Q: An arginine juts from an otherwise largely hydrophobic helix at this site. What is the target, and what binder do we start from?

A: The target is an enoyl-(acyl carrier protein) reductase from Halorubrum, possibly just one domain of it, and the binder is a 91-residue minibinder. All structures and binding effects here come from computation, with none measured.

Q: Then take this target sequence: MIERGGGAIVNTSSVAGVSANGSAHYAASKHGVIGLTRRATVDYADDGIRFNAVCPGVIDTPMVQQAGEDNTEEMDRITAGIPAGRLGDPREIADTVVWLCSENASYVMGQPIIVDGGLLAQ

And this starting design: MKLIEIDEIKYINAEGDNVEIKVFLLEEFEDFKALRLDIKFEDDEEPNELEVILYKNGTASIFPIEKDPEKLAKILAAFFENLDYFLKTVL

Modelled complex:
């Protein structure tokens, strides 16, 4: 595997990786990512490599925007269920990943980092 | 390891910038593909490189190369913006 980034790797999970959201198969696979992240953390700590998982909530992407144009009532319901009152921006997930890969997160290892506008705090 | 271009997309992002992403296959296994993404923003002279593994279960592992936090955030935003597309079309 190609390694370049100063010893920090981020796996993509979901709020479904730490909750009962999503279909059974999706939730199971996203929970598995957390397990993989923890296993890799222990296995590679001596090599100075940190592993974490990012767990996004509902993120405003072109695909989601198109779906929202097709069904505004459903999008309003989804948005109303998020304490922040809006979908997350891809940049907001990106900024969290940048932090996780930086020296400012040097003691953050093996963690599911939830970025969901408060969705799972309820 | 061979670089084989397997996909290319162009779009205008939320900031109004033209973005071009070229997808290169680095390695392929039954359950995952290791990729290099060359992501070029409107004013770039050279593309920005991101290496990822896409798994058939919809997971991605991100291996950041770029050291500048602002450039990396921009690269990753483009990646997350298009992740569902890559999972549908590359896998």
């Amino acid at each position: 595997m190609i390694e370049r980034g100063g010893g920090a790797i981020v796996n993509t999970s979901s709020v479904a990786g730490v909750s009962a959201n999503g279909s059974a198969h999706y939730a199971a696979s996203k929970h598995g990512v957390i397990g993989l992240t923890r296993r890799a953390t222990v296995d590679y700590a001596d090599d100075g490599i940190r592993f974490n998982a990012v767990c996004p909530g509902v993120i405003d992407t072109p695909m989601v925007q198109q779906a929202g144009e097709d069904n505004t009532e459903e999008m309003d319901r989804i948005t109303a269920g998020i304490p922040a009152g809006r979908l997350g921006d891809p940049r907001e997930i990106a900024d969290t990943v940048v932090w996780l890969c930086s020296e400012n997160a040097s003691y953050v290892m093996g963690q599911p980092i939830i970025v969901d506008g408060g969705l799972l705090a309820q | 390891m061979k670089l084989i271009e397997i996909d290319e997309i162009k779009y205008i992002n939320a900031e109004g910038d033209n973005v071009e992403i070229k997808v290169f296959l680095l390695e392929e296994f039954e359950d995952f593909k290791a990729l290099r993404l060359d992501i070029k923003f409107e004013d770039d002279e050279e593309p920005n490189e991101l290496e990822v593994i896409l798994y058939k279960n919809g997971t991605a592992s991100i291996f950041p190369i770029e050291k500048d936090p602002e450039k990396l955030a921009k690269i990753l935003a483009a990646f997350f913006e298009n992740l569902d597309y890559f999972l549908k079309t590359v896998l």

How do they meet?

A: The binder's fifth strand runs alongside a target strand, with binder A60 and I62 making backbone hydrogen bonds to target T12 and V10. The binder's helix lays L72, L76 and F80 against the target helix bearing I93, A94, V97 and V98. The arginine is target R91, which forms a salt bridge with binder E70.

Q: What happens with F32->L + L72->M + L76->Q?

A: It is predicted to be severely damaging, and no reliable binding mode emerges. Binder L72 covered target V98, and L76 covered A94 and V97, while F32, in the third strand, had no stable contact. Polar glutamine plausibly suits that hydrophobic surface poorly, though the mutations cannot be separated.

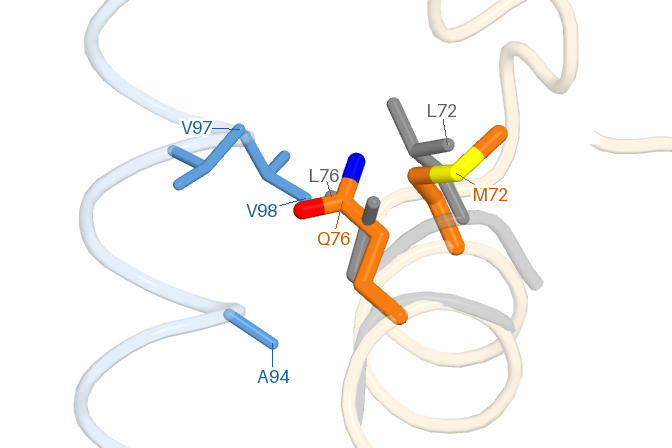
L76->Q and L72->M near target A94, V97 and V98, with old side chains gray, new ones orange and target residues blue. The close-ups each come from a single predicted structure, whose polar contacts are dashed; a bond that most other predictions lack is treated as absent in the text.

Q: And A73->I + F80->L + D84->Y, all in the helix?

A: This too is predicted to be highly damaging, leaving the binder's placement uncertain. A73 lay against target R91, F80 against I93, A94 and V97, and D84 against M63. Added bulk at 73 and 84 might crowd the target, while leucine might underfill the ring's space.

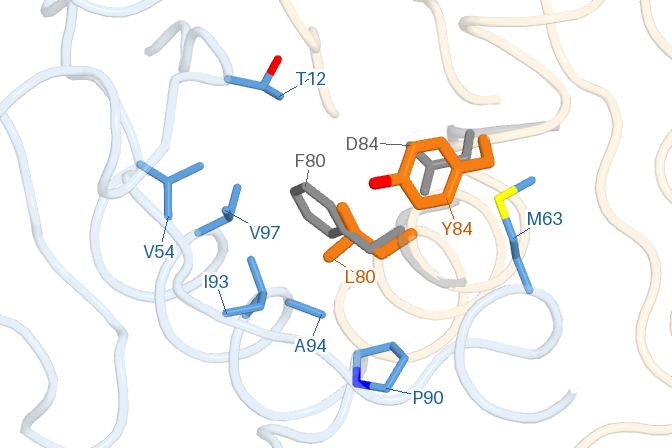
F80->L and D84->Y, laid onto the earlier pose, near target M63, I93, A94 and V97.

Q: How does E51->A + F80->W fare?

A: The pair is predicted to be very damaging, with no trustworthy complex. Binder E51, in the fourth strand, touched target I2. Tryptophan keeps position 80 aromatic, but its double ring may be too large for the space beside target I93 and V97.

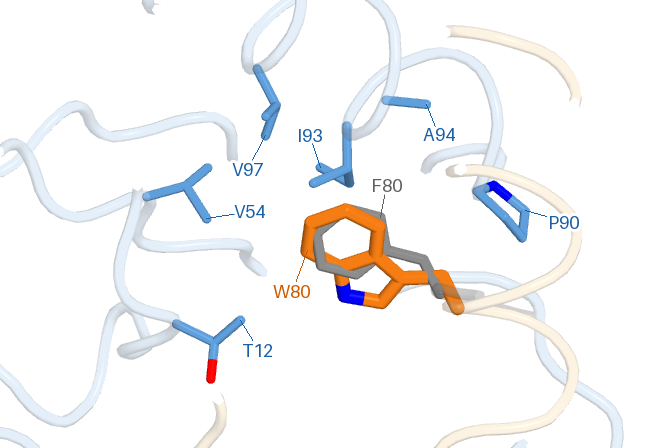
F80->W among target T12, V54, P90, I93, A94 and V97.

Q: What about G58->Y + F80->L + E81->S?

A: That mutant is predicted to be damaging. Binder Y58 keeps the glycine's backbone hydrogen bond to target K30, but L80 no longer reaches V97, and S81 retains P90 while losing P62. Binder A60 also stops nestling against target T12, and K88 leaves M63. The shorter helix side chains appear to thin the interface.

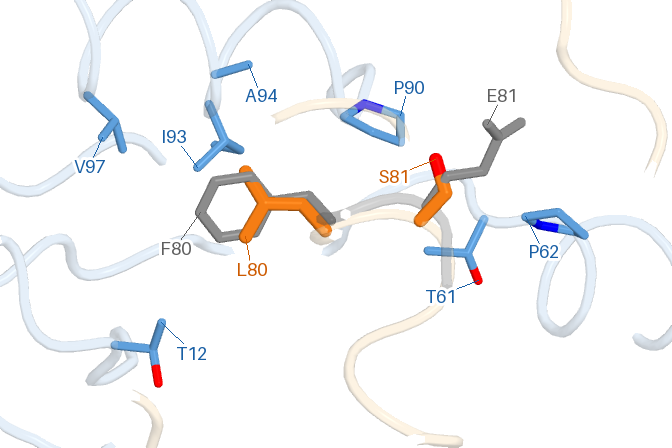
F80->L and E81->S near target P62, P90, I93, A94 and V97.

Q: What does E51->N + F63->Q do?

A: It is predicted to be advantageous, and becomes the best design so far. Binder N51 gives up the glutamate's contact with target I2, while Q63, in the fifth strand, rests on I9 as phenylalanine did. The contacts do not explain the gain, but they show that position 63 can meet I9 without a ring.

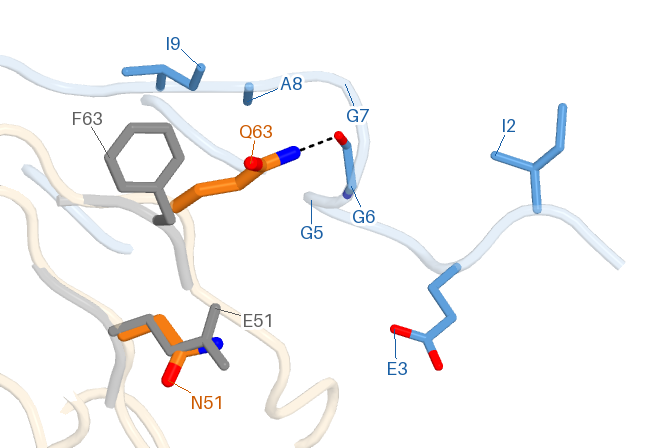
F63->Q and E51->N near target I2, A8 and I9.

Q: On that background, what about K67->H + F80->Y + L83->M?

A: The combination is predicted to be severely damaging, and no dependable pose remains. Binder K67, in a loop, only grazed target R4, and L83 touched T12. In the best design so far, F80 reaches target T12 and V54 as well as I93, A94 and V97. Tyrosine might bury a hydroxyl there without a suitable partner.

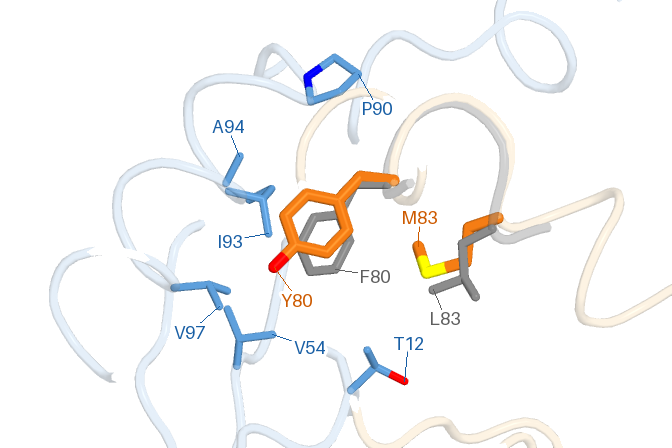
F80->Y and L83->M, laid onto the earlier pose, near target T12, V54, I93 and V97.

Q: And I12->K + F29->K + I65->T?

A: These are predicted to be advantageous, and all are carried forward into the best design so far. Binder loop residue T65 now meets target R4, which isoleucine did not steadily do, and F80 gains P90. Binder positions 12 and 29, in the first and second strands, have no lasting target contact before or after. Lysine may suit their surroundings better, but no single mutation can take the credit.

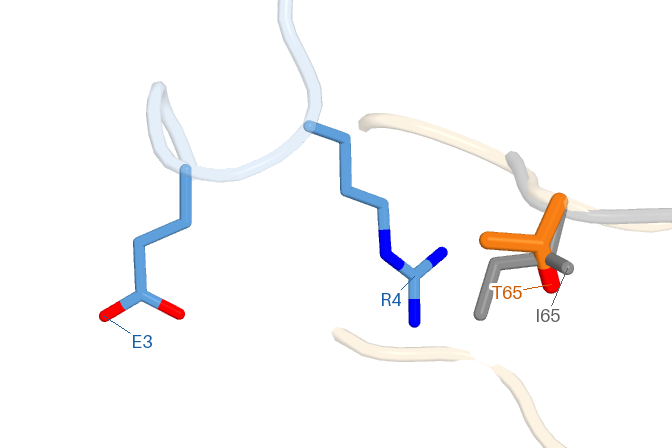
I65->T beside target E3 and R4.

Q: How about L76->V + L83->M + F86->M?

A: This helix mutant is predicted to be damaging. V76 still touches target A94 and V97, M83 still touches T12, and position 86 remains off the interface. However, binder F80 loses P90 and A94, which suggests the helix sits less snugly.

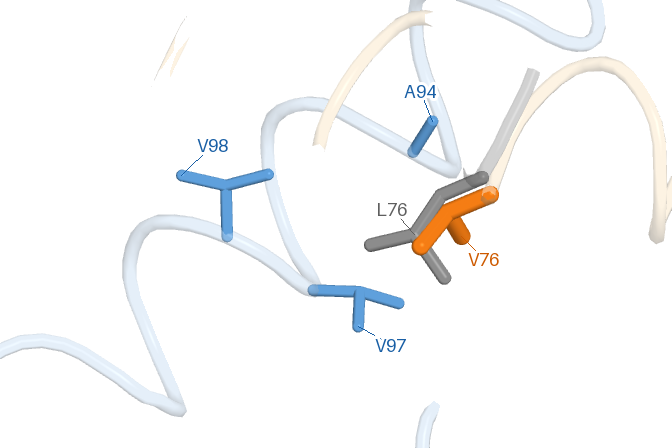
L76->V facing target A94, V97 and V98.

Q: What if the mutant is L26->I + L76->V?

A: It is likewise predicted to be damaging. Binder position 26, in the second strand, has no stable target contact either way. V76 keeps the leucine's partners, yet F80 again loses target A94. Valine is shorter and less favorable in helices, so it may unsettle the neighboring turn.

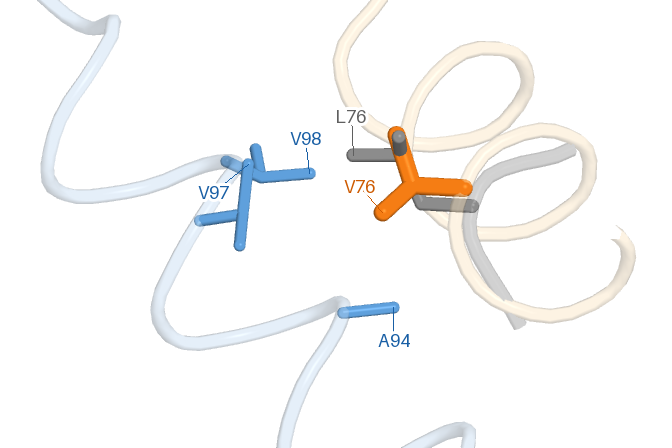
L76->V with target A94, V97 and V98.

Q: And T59->I + L76->V?

A: That pairing is predicted to be highly damaging. Binder I59, in the fifth strand, touches target V33 as threonine did, and V76 keeps its partners, while F80 loses P90 and A94. The larger drop hints that isoleucine at 59 adds a cost, though its contacts do not show why.

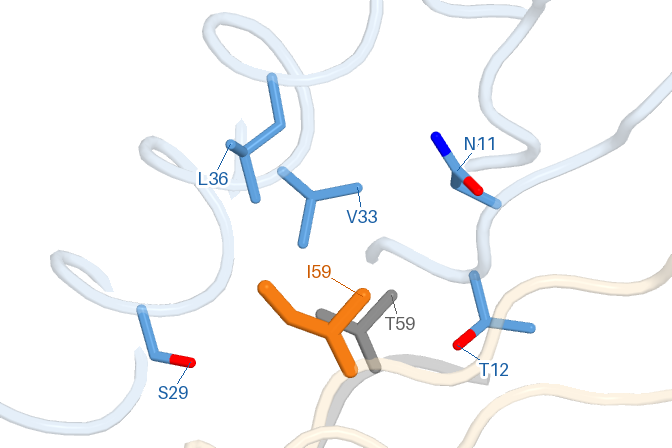
T59->I near target N11, T12, S29, V33 and L36.

Q: What comes of A60->T + L72->Y + F80->L?

A: They are predicted to be severely damaging, with no credible placement for the binder. A60 both hydrogen-bonded to target T12 and fitted against it, so a branched side chain might disturb the strand pairing. Tyrosine also adds bulk where L72 met target V98, and leucine removes the ring spanning T12 to V97.

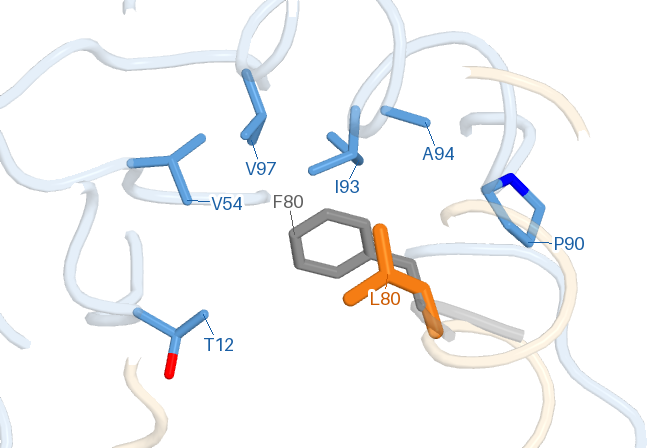
F80->L among target T12, P90, I93, A94 and V97.

Q: What about L76->M + Y85->F?

A: This mutant is predicted to be damaging. M76 keeps target A94 and V97 and adds V98, while position 85 stays off the interface. Binder E15 gains a salt bridge to target R91, but A73 loses its contact with that arginine. Extra contacts need not improve the prediction, and methionine's flexibility may offset its reach.

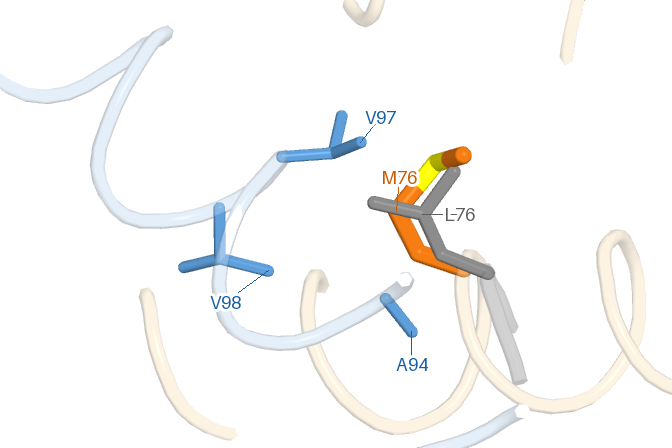
L76->M beside target A94, V97 and V98.

Q: And F80->M + E81->D + L83->I?

A: Together they are predicted to be very damaging. M80 holds target P90 and I93 but lets go of T12, A94 and V97. D81 only brushes P62 and P90, whereas glutamate rested on P90, and I83 loses T12. This stretch of helix seems to need the original reach and shape.

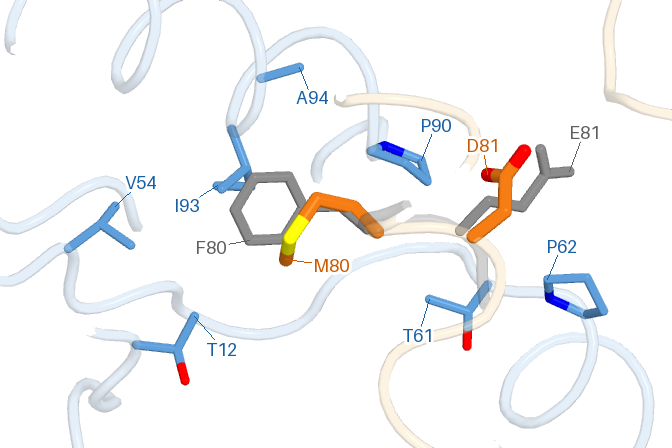
F80->M and E81->D near target T12, P62, P90, I93 and A94.

Q: How does L76->V + D84->E do?

A: It is predicted to be damaging. Binder E84 keeps the aspartate's charge and its contact with target M63, and V76 still meets A94 and V97. F80 loses A94, as in every mutant with valine at 76, making that valine the likely cause even though it never appears alone.

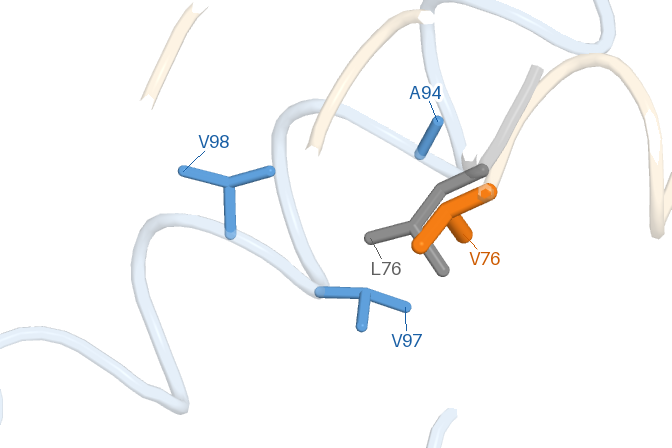
L76->V against target A94, V97 and V98.

Q: What about K71->R + A78->V + F80->L?

A: The set is predicted to be damaging. Binder helix positions 71 and 78 make no persistent target contact before or after. L80 retains target I93 and A94 but loses T12, P90 and V97. Leucine apparently cannot span the surface that the flat ring covers, although valine at 78 could also weaken the helix.

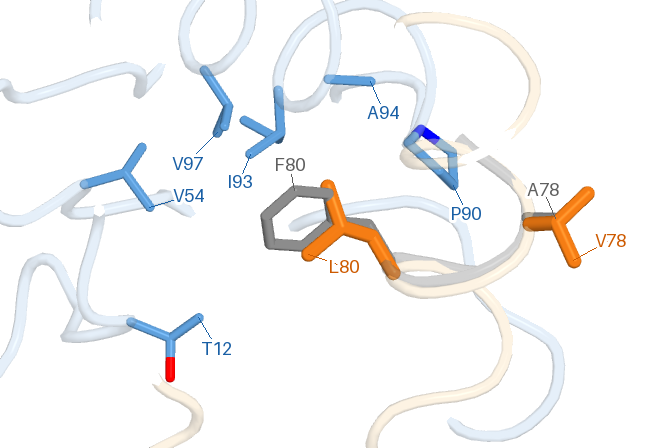
F80->L and A78->V, with target T12, P90, I93, A94 and V97.

Q: And L76->E + F80->L + Y85->D?

A: That is predicted to be severely damaging, and the binder adopts a different pose. E76 leaves target A94 and V97 to hydrogen-bond with N11, and L80 moves to I9, Y44 and I49. Position 85 still lacks a stable contact. The cost of burying a charge on the hydrophobic helix face may drive the move.

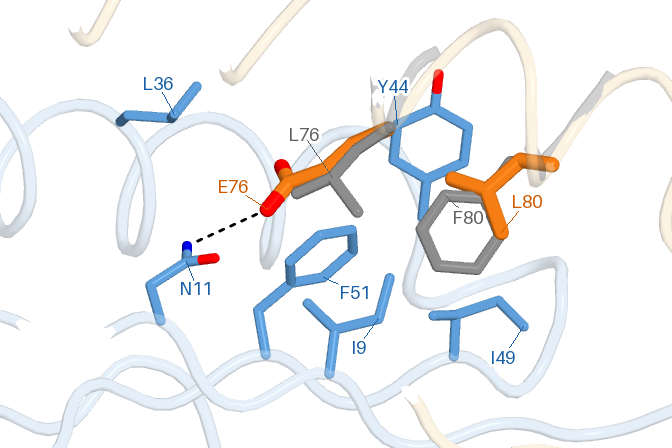
F80->L and L76->E, with the old binder laid onto the new pose, near target I9, N11, Y44 and I49.

Q: What happens with N57->Q + I62->M + A77->W?

A: This is predicted to be highly damaging, and the pose shifts. Binder loop residue Q57 loses the asparagine's backbone hydrogen bond to target S29. M62 keeps its pairing with V10 and adds contacts to I9 and T12. W77 lies against L36, R39 and A40 instead of R91, which binder A73 also loses. Tryptophan is probably too bulky for alanine's place.

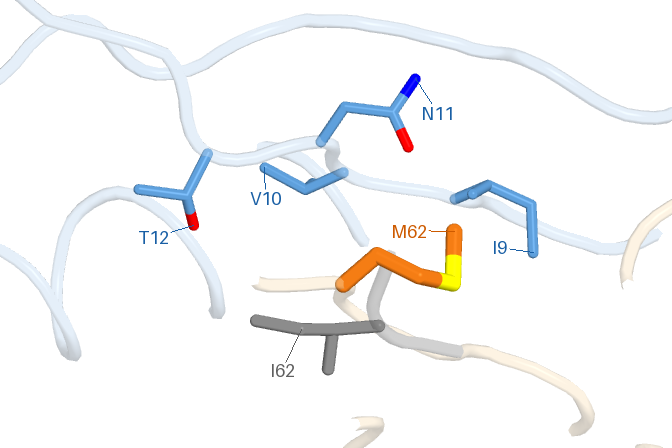
I62->M along target I9, V10, N11 and T12.

Q: And A77->D + E81->Q?

A: The pair is predicted to be damaging. D77 stays against target R91 and adds a hydrogen bond to its backbone, while Q81 keeps P90 and adds P62. The contacts alone do not explain the loss. Aspartate may pay for shedding water and for its poor fit in helices, and it forms no salt bridge in return.

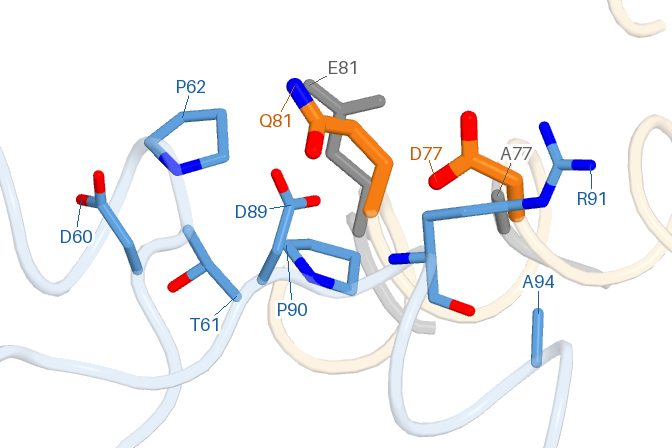
A77->D and E81->Q near target P62, P90, R91 and A94.

Q: Which design comes out best?

A: The one carrying I12->K + F29->K + E51->N + F63->Q + I65->T. It is predicted to be strongly advantageous relative to the start, with a confidently modelled interface.

Its sequence is: MKLIEIDEIKYKNAEGDNVEIKVFLLEEKEDFKALRLDIKFEDDEEPNELNVILYKNGTASIQPTEKDPEKLAKILAAFFENLDYFLKTVL

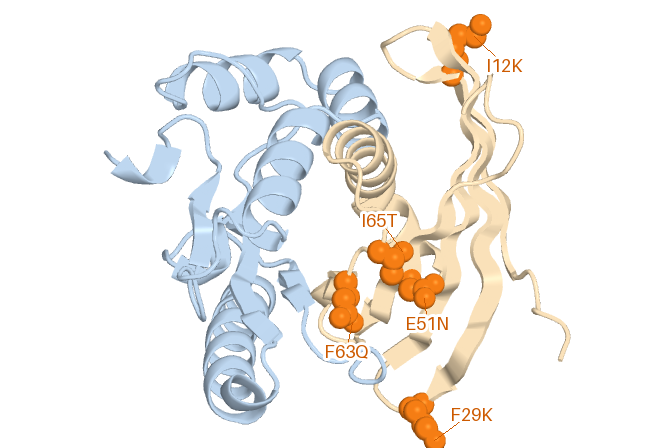
The final complex, with the target pale blue, the binder pale orange and side chains that differ from the start as orange spheres.

Q: So what does this target want from a binder?

A: The predictions favor a paired strand beside a closely fitted helix, though the grouped mutations make each preference an inference. On the strand, keep the backbone bonds from binder A60 and I62 to target T12 and V10, with small alanine at 60, S61 bonding to N11 and T59 against V33.

On the binder's helix, they favor phenylalanine at 80, spanning target T12, P90, I93, A94 and V97, with leucines at 72 and 76 on the hydrophobic face and L83 against T12. Target R91 appears to suit alanines at 73 and 77 and a salt bridge from E70. Binder E81 and D84 extend the contact to target P90 and M63.

Polar residues fit at the binder's margins, as with Q63 against target I9 and T65 against R4. The predictions argue against replacing F80, putting shorter, more flexible or polar side chains at 76, or adding bulk beside target R91.